Side-chain edits in a nanobody directed at a Lysobacter protein

An aspartate on one of the target's helices is the most distinctive residue of this site, a negative charge next to a patch of leucine, isoleucine and alanine side chains. The target is a Lysobacter protein, or possibly one domain of it, listed as NODE_7 from a whole genome shotgun sequence. The binder is a 117-residue nanobody. All structures and effects on binding described here come from computational prediction, not from experiment.

Target sequence: MKRQASNSHNPADDLDALSEALGALQSREDVRAFLLDLCTPAELEAMTGRWRVVPLLLQGIPYREIHSRTQVSVTTIGRVARTIDHGAGGYAAAIRHTDPELHPGDA

Starting nanobody sequence: QVQLVESGGGLVQAGDSLRLSCAASGRTSDIFLMGWFRQAPGKERERVASITTKIGLTDYADSVKGRFTISRDNAKRTLYLQMNTLKPEDTAVYYCAAWSVDGRSYWGQGTQVTVSS

Here is the predicted structure of the unmutated complex.
Amino acid sequence: MKRQASNSHNPADDLDALSEALGALQSREDVRAFLLDLCTPAELEAMTGRWRVVPLLLQGIPYREIHSRTQVSVTTIGRVARTIDHGAGGYAAAIRHTDPELHPGDA
Amino acid sequence: QVQLVESGGGLVQAGDSLRLSCAASGRTSDIFLMGWFRQAPGKERERVASITTKIGLTDYADSVKGRFTISRDNAKRTLYLQMNTLKPEDTAVYYCAAWSVDGRSYWGQGTQVTVSS
């Protein structure tokens, strides 16, 4: 696979390379270490906040209560809700592998 | 504006099965989650099950796992709750609910389920 580096810089190729690195990690400990090395504390806080919101949305908890529990803004909660159904499917994939009881057909 | 209409409730004996339906109408394009809640006499309303409207990601209360199955028919805009191995403790008014991405919730009028021993 050949990268192009001229004025045709392709952010999708960069995302693919990062995704390949993440997918090659073989333990939770390695993933945790990689995220700590890769991200600033603010980036980690934003990312972990979005992840905490997902299961609460699936329970039908009102946005203001989710905000109170998580301190994640209502605007971000709404974006997460849109992403569950209209995103790339990554939240669903992660939930399927970390909590099989959310998908009774997978049990 | 979303309207939800439940049906399928009734009186059954312990161990029986029952299937609830919820027909959704109106502007459903912003609905990302639908679900079932129930309220028994003298108790607070509690979550039973939920499902996302496009990808079908489900969530269940511990008390119904393995006995109840939530599902949705996209073409008919209909939500179902299959309730197997019913117990007297499942007696309640069951409500269909829907949530939009803007944070609004919509609720049906409820359907009574009564389980006698």

Residues are numbered sequentially along each chain, without an antibody numbering scheme. In the starting model, the target's Asp85 forms hydrogen bonds with the backbone of the binder's Thr53, Lys54 and Ile55 in CDR2. The binder's CDR1 lies against the target's Leu57, Leu58 and Ala81, and CDR3 reaches the target's Gly60, Tyr63, Ala81 and Arg82. The end of CDR2 and the adjoining framework meet the target's C-terminal loop. Each variant is made from, and compared with, the best design so far, called the parent sequence.

D102F, in CDR3, leaves predicted affinity essentially unchanged. The binder's Asp102 only grazes the target's Tyr63, and phenylalanine makes similarly faint contact with Tyr63 and Arg82. Exchanging a charge for an aromatic ring seems to matter little this far out on the rim. The parent sequence is kept.

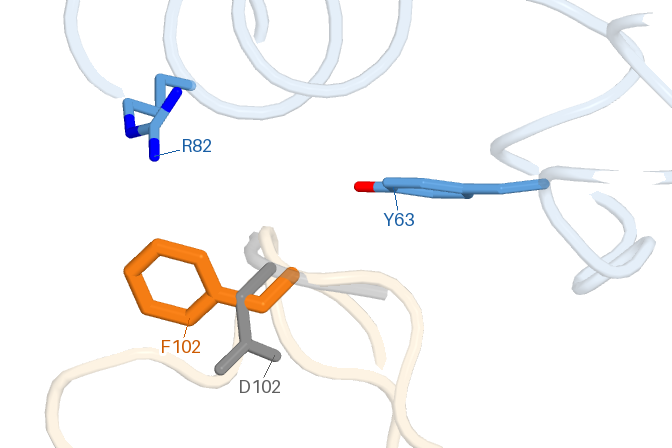
D102F beside the target's Tyr63 and Arg82, with the old side chain in gray, the new one in orange and target residues in blue. Dashes in these pictures mark polar contacts in a single prediction; a bond that most other predictions lack is treated as absent in the text.

With F32V, in CDR1, predicted affinity falls sharply. The binder's Phe32 rests against the target's Leu57 and Ala81, whereas the valine variant cannot be placed reliably on the target. Valine is also hydrophobic, but is probably too short to span these residues as the ring does. Phe32 stays.

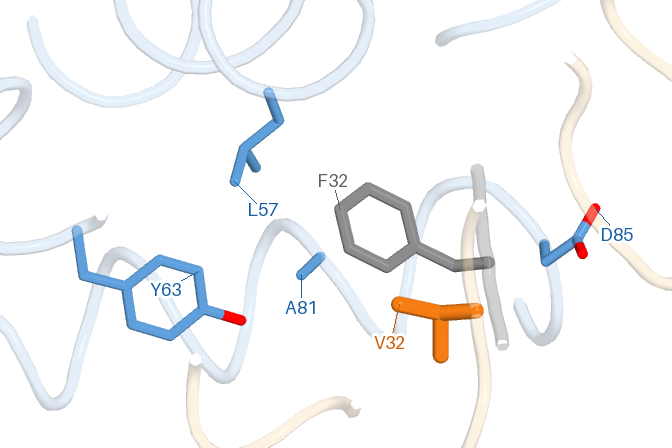
F32V with the target's Leu57, Tyr63, Ala81 and Asp85.

G103A, in CDR3, lowers predicted affinity and is dropped. The added methyl group turns a marginal contact with the target's Tyr63 into real packing, and the binder's Leu57 picks up the target's Ala92. These gains do not explain the decline. Glycine may allow a backbone conformation that alanine makes less favorable.

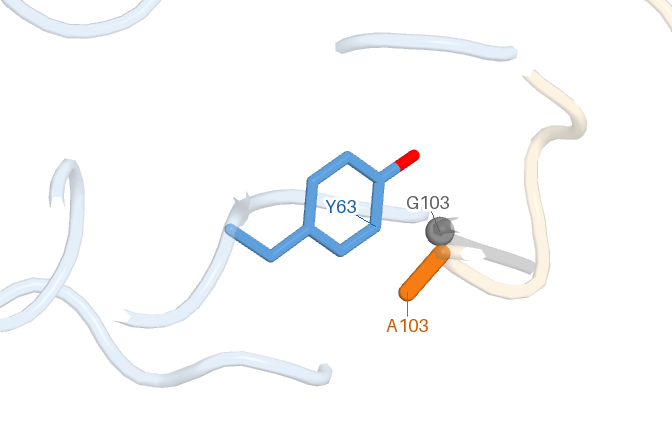
G103A next to the target's Tyr63.

Predicted affinity holds steady with S100D, also in CDR3. Serine and aspartate both skim the target's Tyr63, so the new charge has no evident partner. The binder's Leu57 again reaches the target's Ala92, without a net benefit, and the parent sequence stands.

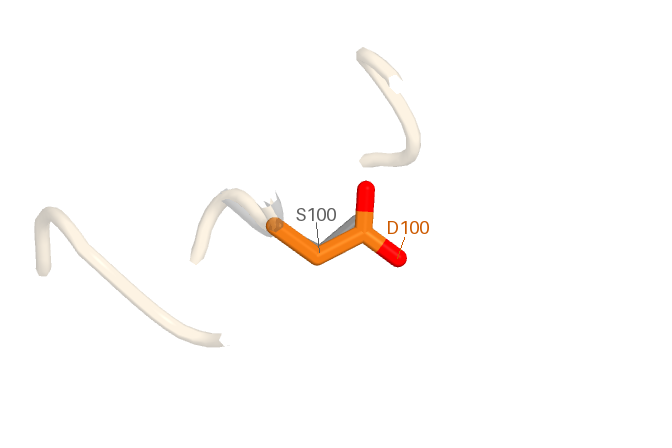
S100D, with no target residue near enough to be drawn.

The CDR2 edit T52I brings a steep fall in predicted affinity. The binder's Thr52 lies just at the edge of contact with the target's Leu58, Ile84 and Asp85, and the isoleucine variant yields no trustworthy complex. Isoleucine is larger and lacks the hydroxyl, so it may crowd this space or disturb the turn that follows. Threonine is retained.

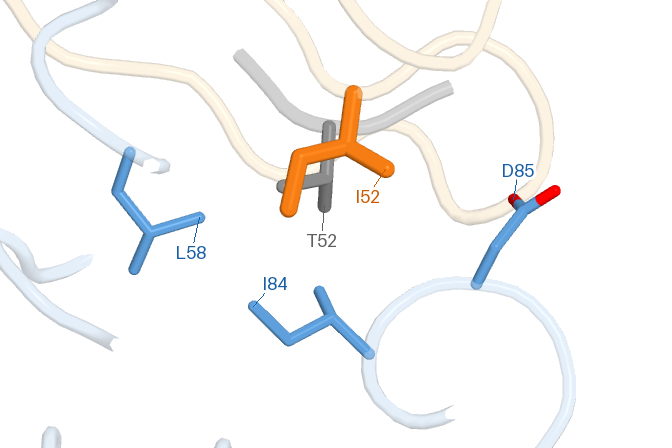
T52I among the target's Leu58, Ile84 and Asp85.

Under K54D, in CDR2, predicted affinity falls a long way. The binder's Lys54 bonds to the target's Asp85 through its backbone and also lies against that residue. With aspartate, no dependable binding mode emerges. Repulsion between neighboring carboxylates is a likely cause, and the edit is discarded.

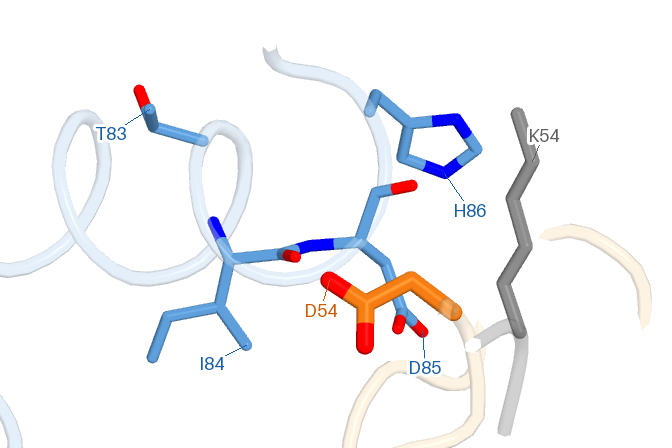
K54D, laid onto the parent's pose, with the target's Thr83, Ile84, Asp85 and His86.

I55T, in the same loop, also causes a large fall in predicted affinity. The binder's Ile55 leans on the target's Ile84 while its backbone bonds to Asp85. The threonine variant has no well-defined placement. Threonine keeps the branched shape but is smaller and polar, which suggests that this position needs hydrophobic bulk. Ile55 remains.

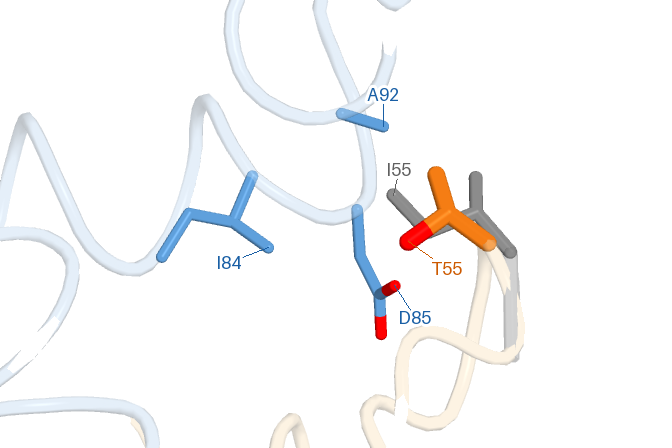
I55T, superposed on the parent's pose, near the target's Ile84, Asp85 and Ala92.

Predicted affinity rises with T53Y, in CDR2. The binder's Thr53 bonds to the target's Asp85 through both backbone and side chain, and tyrosine keeps only the backbone bond. Elsewhere, the binder's Leu57 gains contact with the target's Ala92 and Arg96. The ring's own contacts do not account for the improvement, which may come from a better seating of the loop. This variant becomes the parent sequence.

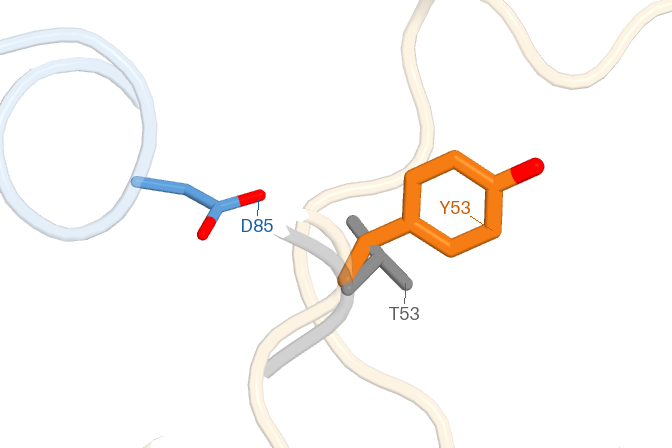
T53Y beside the target's Asp85.

When L33F in CDR1 is combined with L57I in CDR2, predicted affinity falls steeply. In the parent, both binder leucines touch the target's Leu58, and the binder's Leu57 also reaches Ala92, Ile95 and Arg96. The variant gives no reliable complex. Both replacements are hydrophobic, so shape is the likelier problem, although the effect cannot be assigned to either edit. Both leucines are kept.

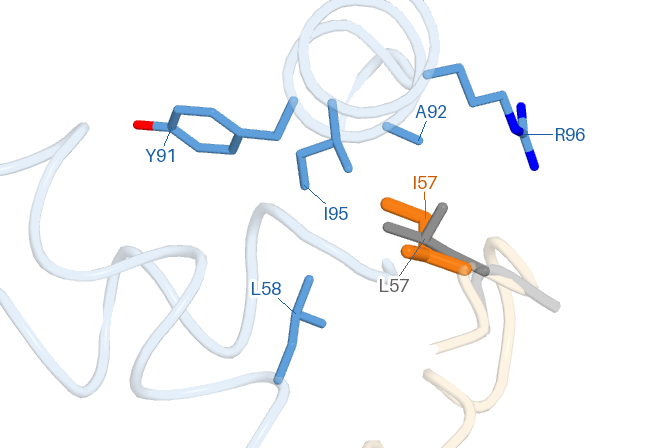
L57I, laid onto the parent's pose, with the target's Leu58, Tyr91, Ala92, Ile95 and Arg96.

Y53L in CDR2 together with V101I in CDR3 lowers predicted affinity. Leu53 preserves the backbone bond to the target's Asp85. Ile101, like valine, bonds through its backbone to the target's Tyr63 and sits against Arg82. The binder's Thr52 gains a hydrogen bond to Asp85, but its Leu57 loses the target's Arg96. A shift in CDR2 may contribute, though the edits cannot be separated, and neither is carried forward.

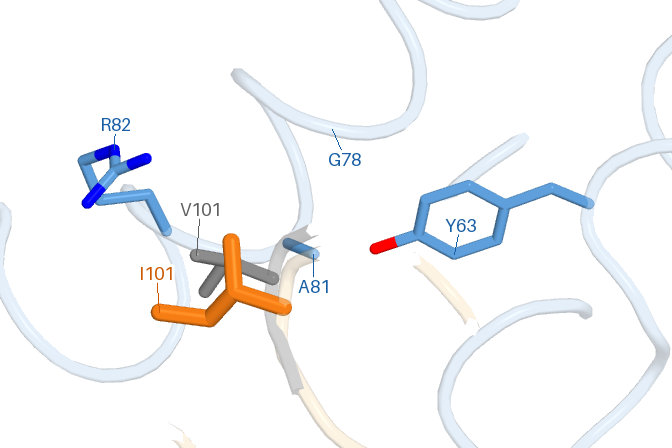
V101I with the target's Tyr63, Gly78, Ala81 and Arg82.

D59T, at the end of CDR2, raises predicted affinity. In the current parent, the binder's Asp59 only brushes the target's Leu58 and Gln59, whereas threonine settles against the target's Leu102. A neutral side chain with a methyl group plausibly suits this leucine better than a carboxylate does. Although the binder's Lys54 loses a contact with the target's His86, the variant is the new parent sequence.

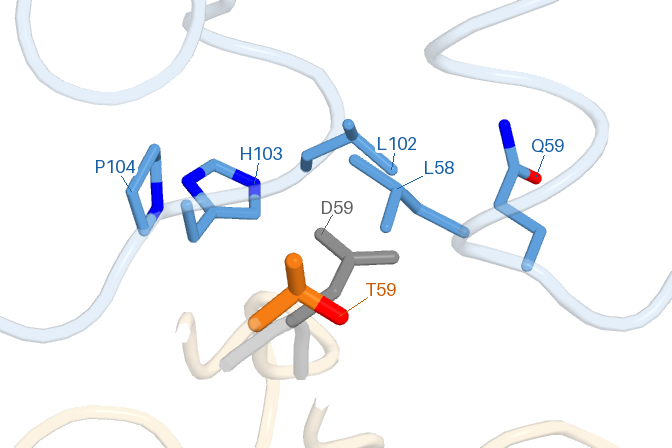
D59T near the target's Leu58, Gln59, Leu102, His103 and Pro104.

S100H, in CDR3, makes no appreciable difference to predicted affinity. Histidine, like serine and aspartate before it, scarcely reaches the target's Tyr63. The side chain at this position appears to contribute little to the interface, and serine stays.

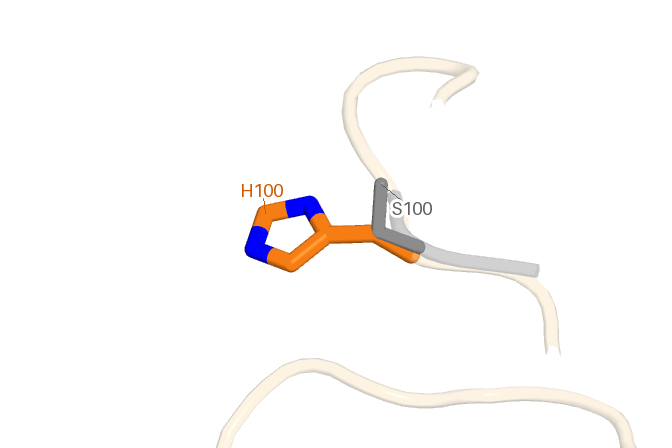
S100H, with no target residue within drawing range.

Predicted affinity falls with the CDR3 edit W99M. The binder's Trp99 covers the target's Gly60 and forms a hydrogen bond with its backbone. Methionine touches Gly60 and Tyr63 but cannot supply that bond, and the binder's Val101 loses contact with the target's Ala81. The indole probably suits this spot because it combines a flat face with a hydrogen bond donor. Tryptophan is retained.

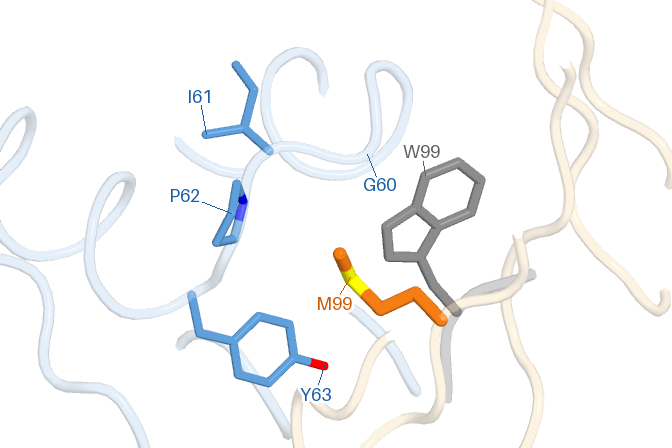
W99M with the target's Gly60, Ile61, Pro62 and Tyr63.

For F32Y, in CDR1, predicted affinity falls as well. Tyrosine meets the same target residues as phenylalanine, Leu57 and Ala81, so the contacts offer no explanation. The added hydroxyl may be costly to bury without a partner. The parent sequence keeps Phe32.

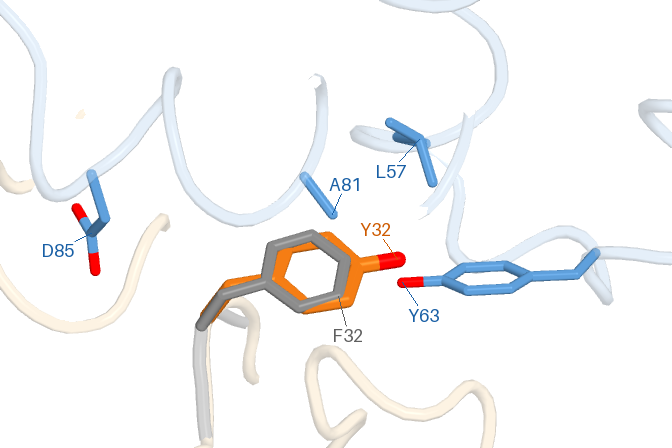
F32Y among the target's Leu57, Tyr63, Ala81 and Asp85.

Pairing Y53L in CDR2 with D102S in CDR3 makes predicted affinity fall. The backbone bond from binder position 53 to the target's Asp85 survives, and Ser102 is as peripheral to the target's Tyr63 as aspartate is. The contacts thus reveal no cause. Y53L is the likelier source, since it appears in both this and an earlier unfavorable pair, but it is not tested alone. Neither edit is adopted.

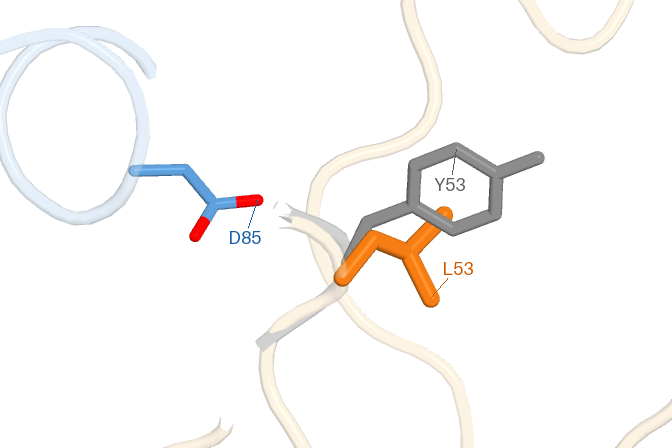
Y53L next to the target's Asp85.

With K54N in CDR2 and V101T in CDR3, predicted affinity rises. Asn54 keeps the backbone bond to the target's Asp85, and its side chain now lies against Asp85 and His86 and forms hydrogen bonds with both. An amide can donate to a carboxylate, which may explain why it is accepted where aspartate is not. Thr101 reproduces valine's contacts with the target's Tyr63, Ala81 and Arg82. The binder's Phe32 also gains contact with Asp85, while its framework residues Asp62 and Lys65 bond to the side chain and backbone, respectively, of the target's His103. The new contacts point toward Asn54, but the gain belongs to the pair, and both edits enter the parent sequence.

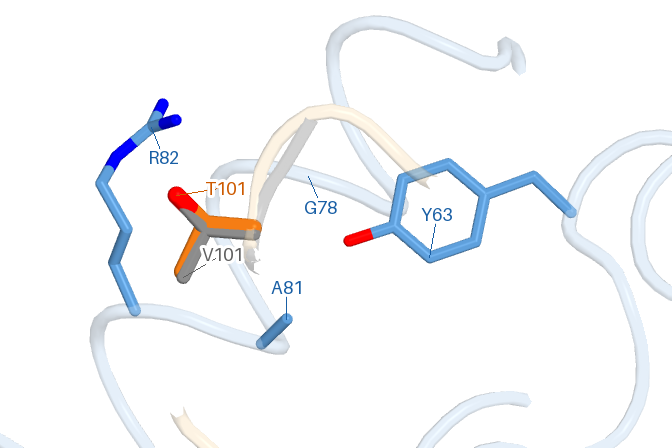
V101T with the target's Tyr63, Gly78, Ala81 and Arg82.

F32R in CDR1 with N54D in CDR2 produces a large fall in predicted affinity. Arg32 gives up the ring's packing for hydrogen bonds to the target's Tyr63 and the backbone of its Leu57. Asp54 still bonds to the target's His86 and, through its backbone, to Asp85, but brings a like charge close to the latter. The binder's Asp62 similarly approaches the target's Glu101, and backbone bonds from the binder's Thr58 and Tyr60 to the target's C-terminal loop disappear. Added contacts from the binder's Ile55 and Thr59 do not compensate. Either edit could be responsible, given the earlier results at both positions, and both are rejected.

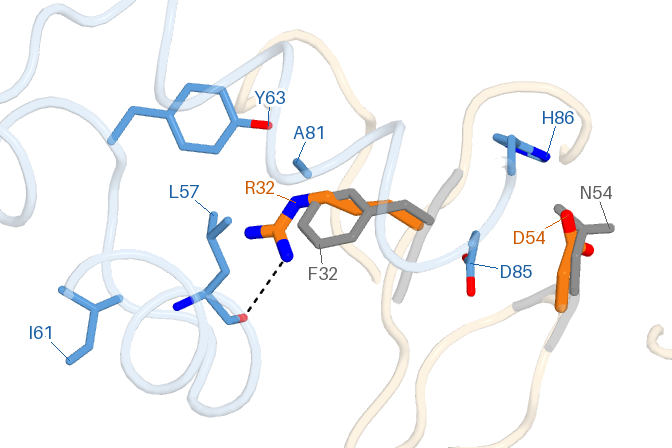
F32R and N54D with the target's Leu57, Ile61, Tyr63, Ala81, Asp85 and His86.

Predicted affinity falls sharply with G103W, in CDR3. Tryptophan presses against the target's Tyr63 and Val74, where glycine makes almost no contact. However, the binder's Tyr53 loses its backbone bond to the target's Asp85, and its Asp62 and Lys65 lose their bonds to the target's His103. As with alanine, more local contact accompanies a poorer prediction, and the larger ring may displace the whole binder. Glycine is kept.

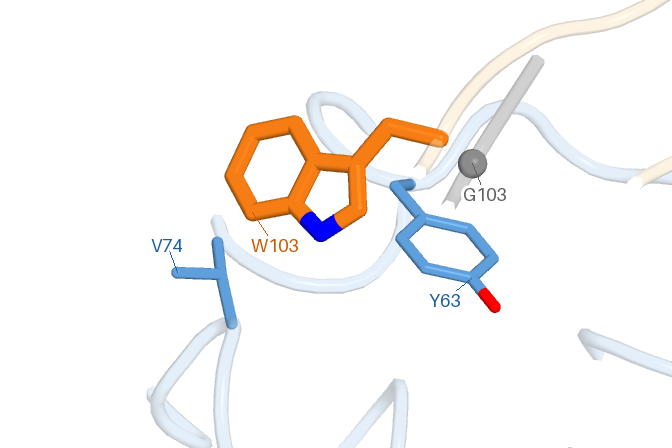
G103W beside the target's Tyr63 and Val74.

The best design overall carries T53Y, K54N, D59T and V101T. Its predicted affinity is far higher than that of the starting nanobody, and its interface is modelled with confidence.

Final nanobody sequence: QVQLVESGGGLVQAGDSLRLSCAASGRTSDIFLMGWFRQAPGKERERVASITYNIGLTTYADSVKGRFTISRDNAKRTLYLQMNTLKPEDTAVYYCAAWSTDGRSYWGQGTQVTVSS

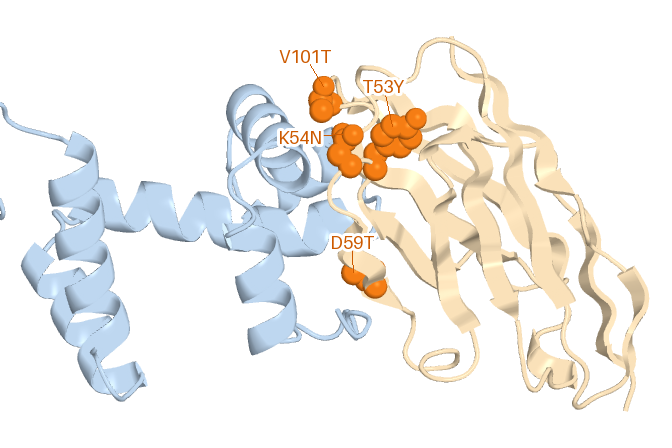
The final complex, with the target in pale blue, the binder in pale orange and the side chains that differ from the start as orange spheres.

For this target, the predictions favor a binder whose CDR2 turn presents the backbone of positions 53 to 55 to the target's Asp85. The preferred binder side chains there are threonine at 52, tyrosine at 53, a hydrophobic isoleucine at 55, and a neutral amide at 54 that can bond to the target's Asp85 and His86. That asparagine is supported only in combination with the binder's Thr101, which lies against the target's Ala81 and Arg82.

Around this center, the predictions favor phenylalanine at binder position 32 against the target's Leu57 and Ala81, leucines at binder positions 33 and 57 against the target's Leu58, and tryptophan at 99 over the target's Gly60. Threonine at binder position 59 suits the target's Leu102, within a stretch where the binder's Thr58, Tyr60, Asp62 and Lys65 form hydrogen bonds with the target's C-terminal loop. Binder positions 100 and 102 appear tolerant but offer no gain among the residues tried. The predictions argue against a negative charge at binder position 54, a smaller or more polar residue at 32 or 55, added bulk at 52, and replacing the glycine at 103, even when the replacement makes more contact with the target.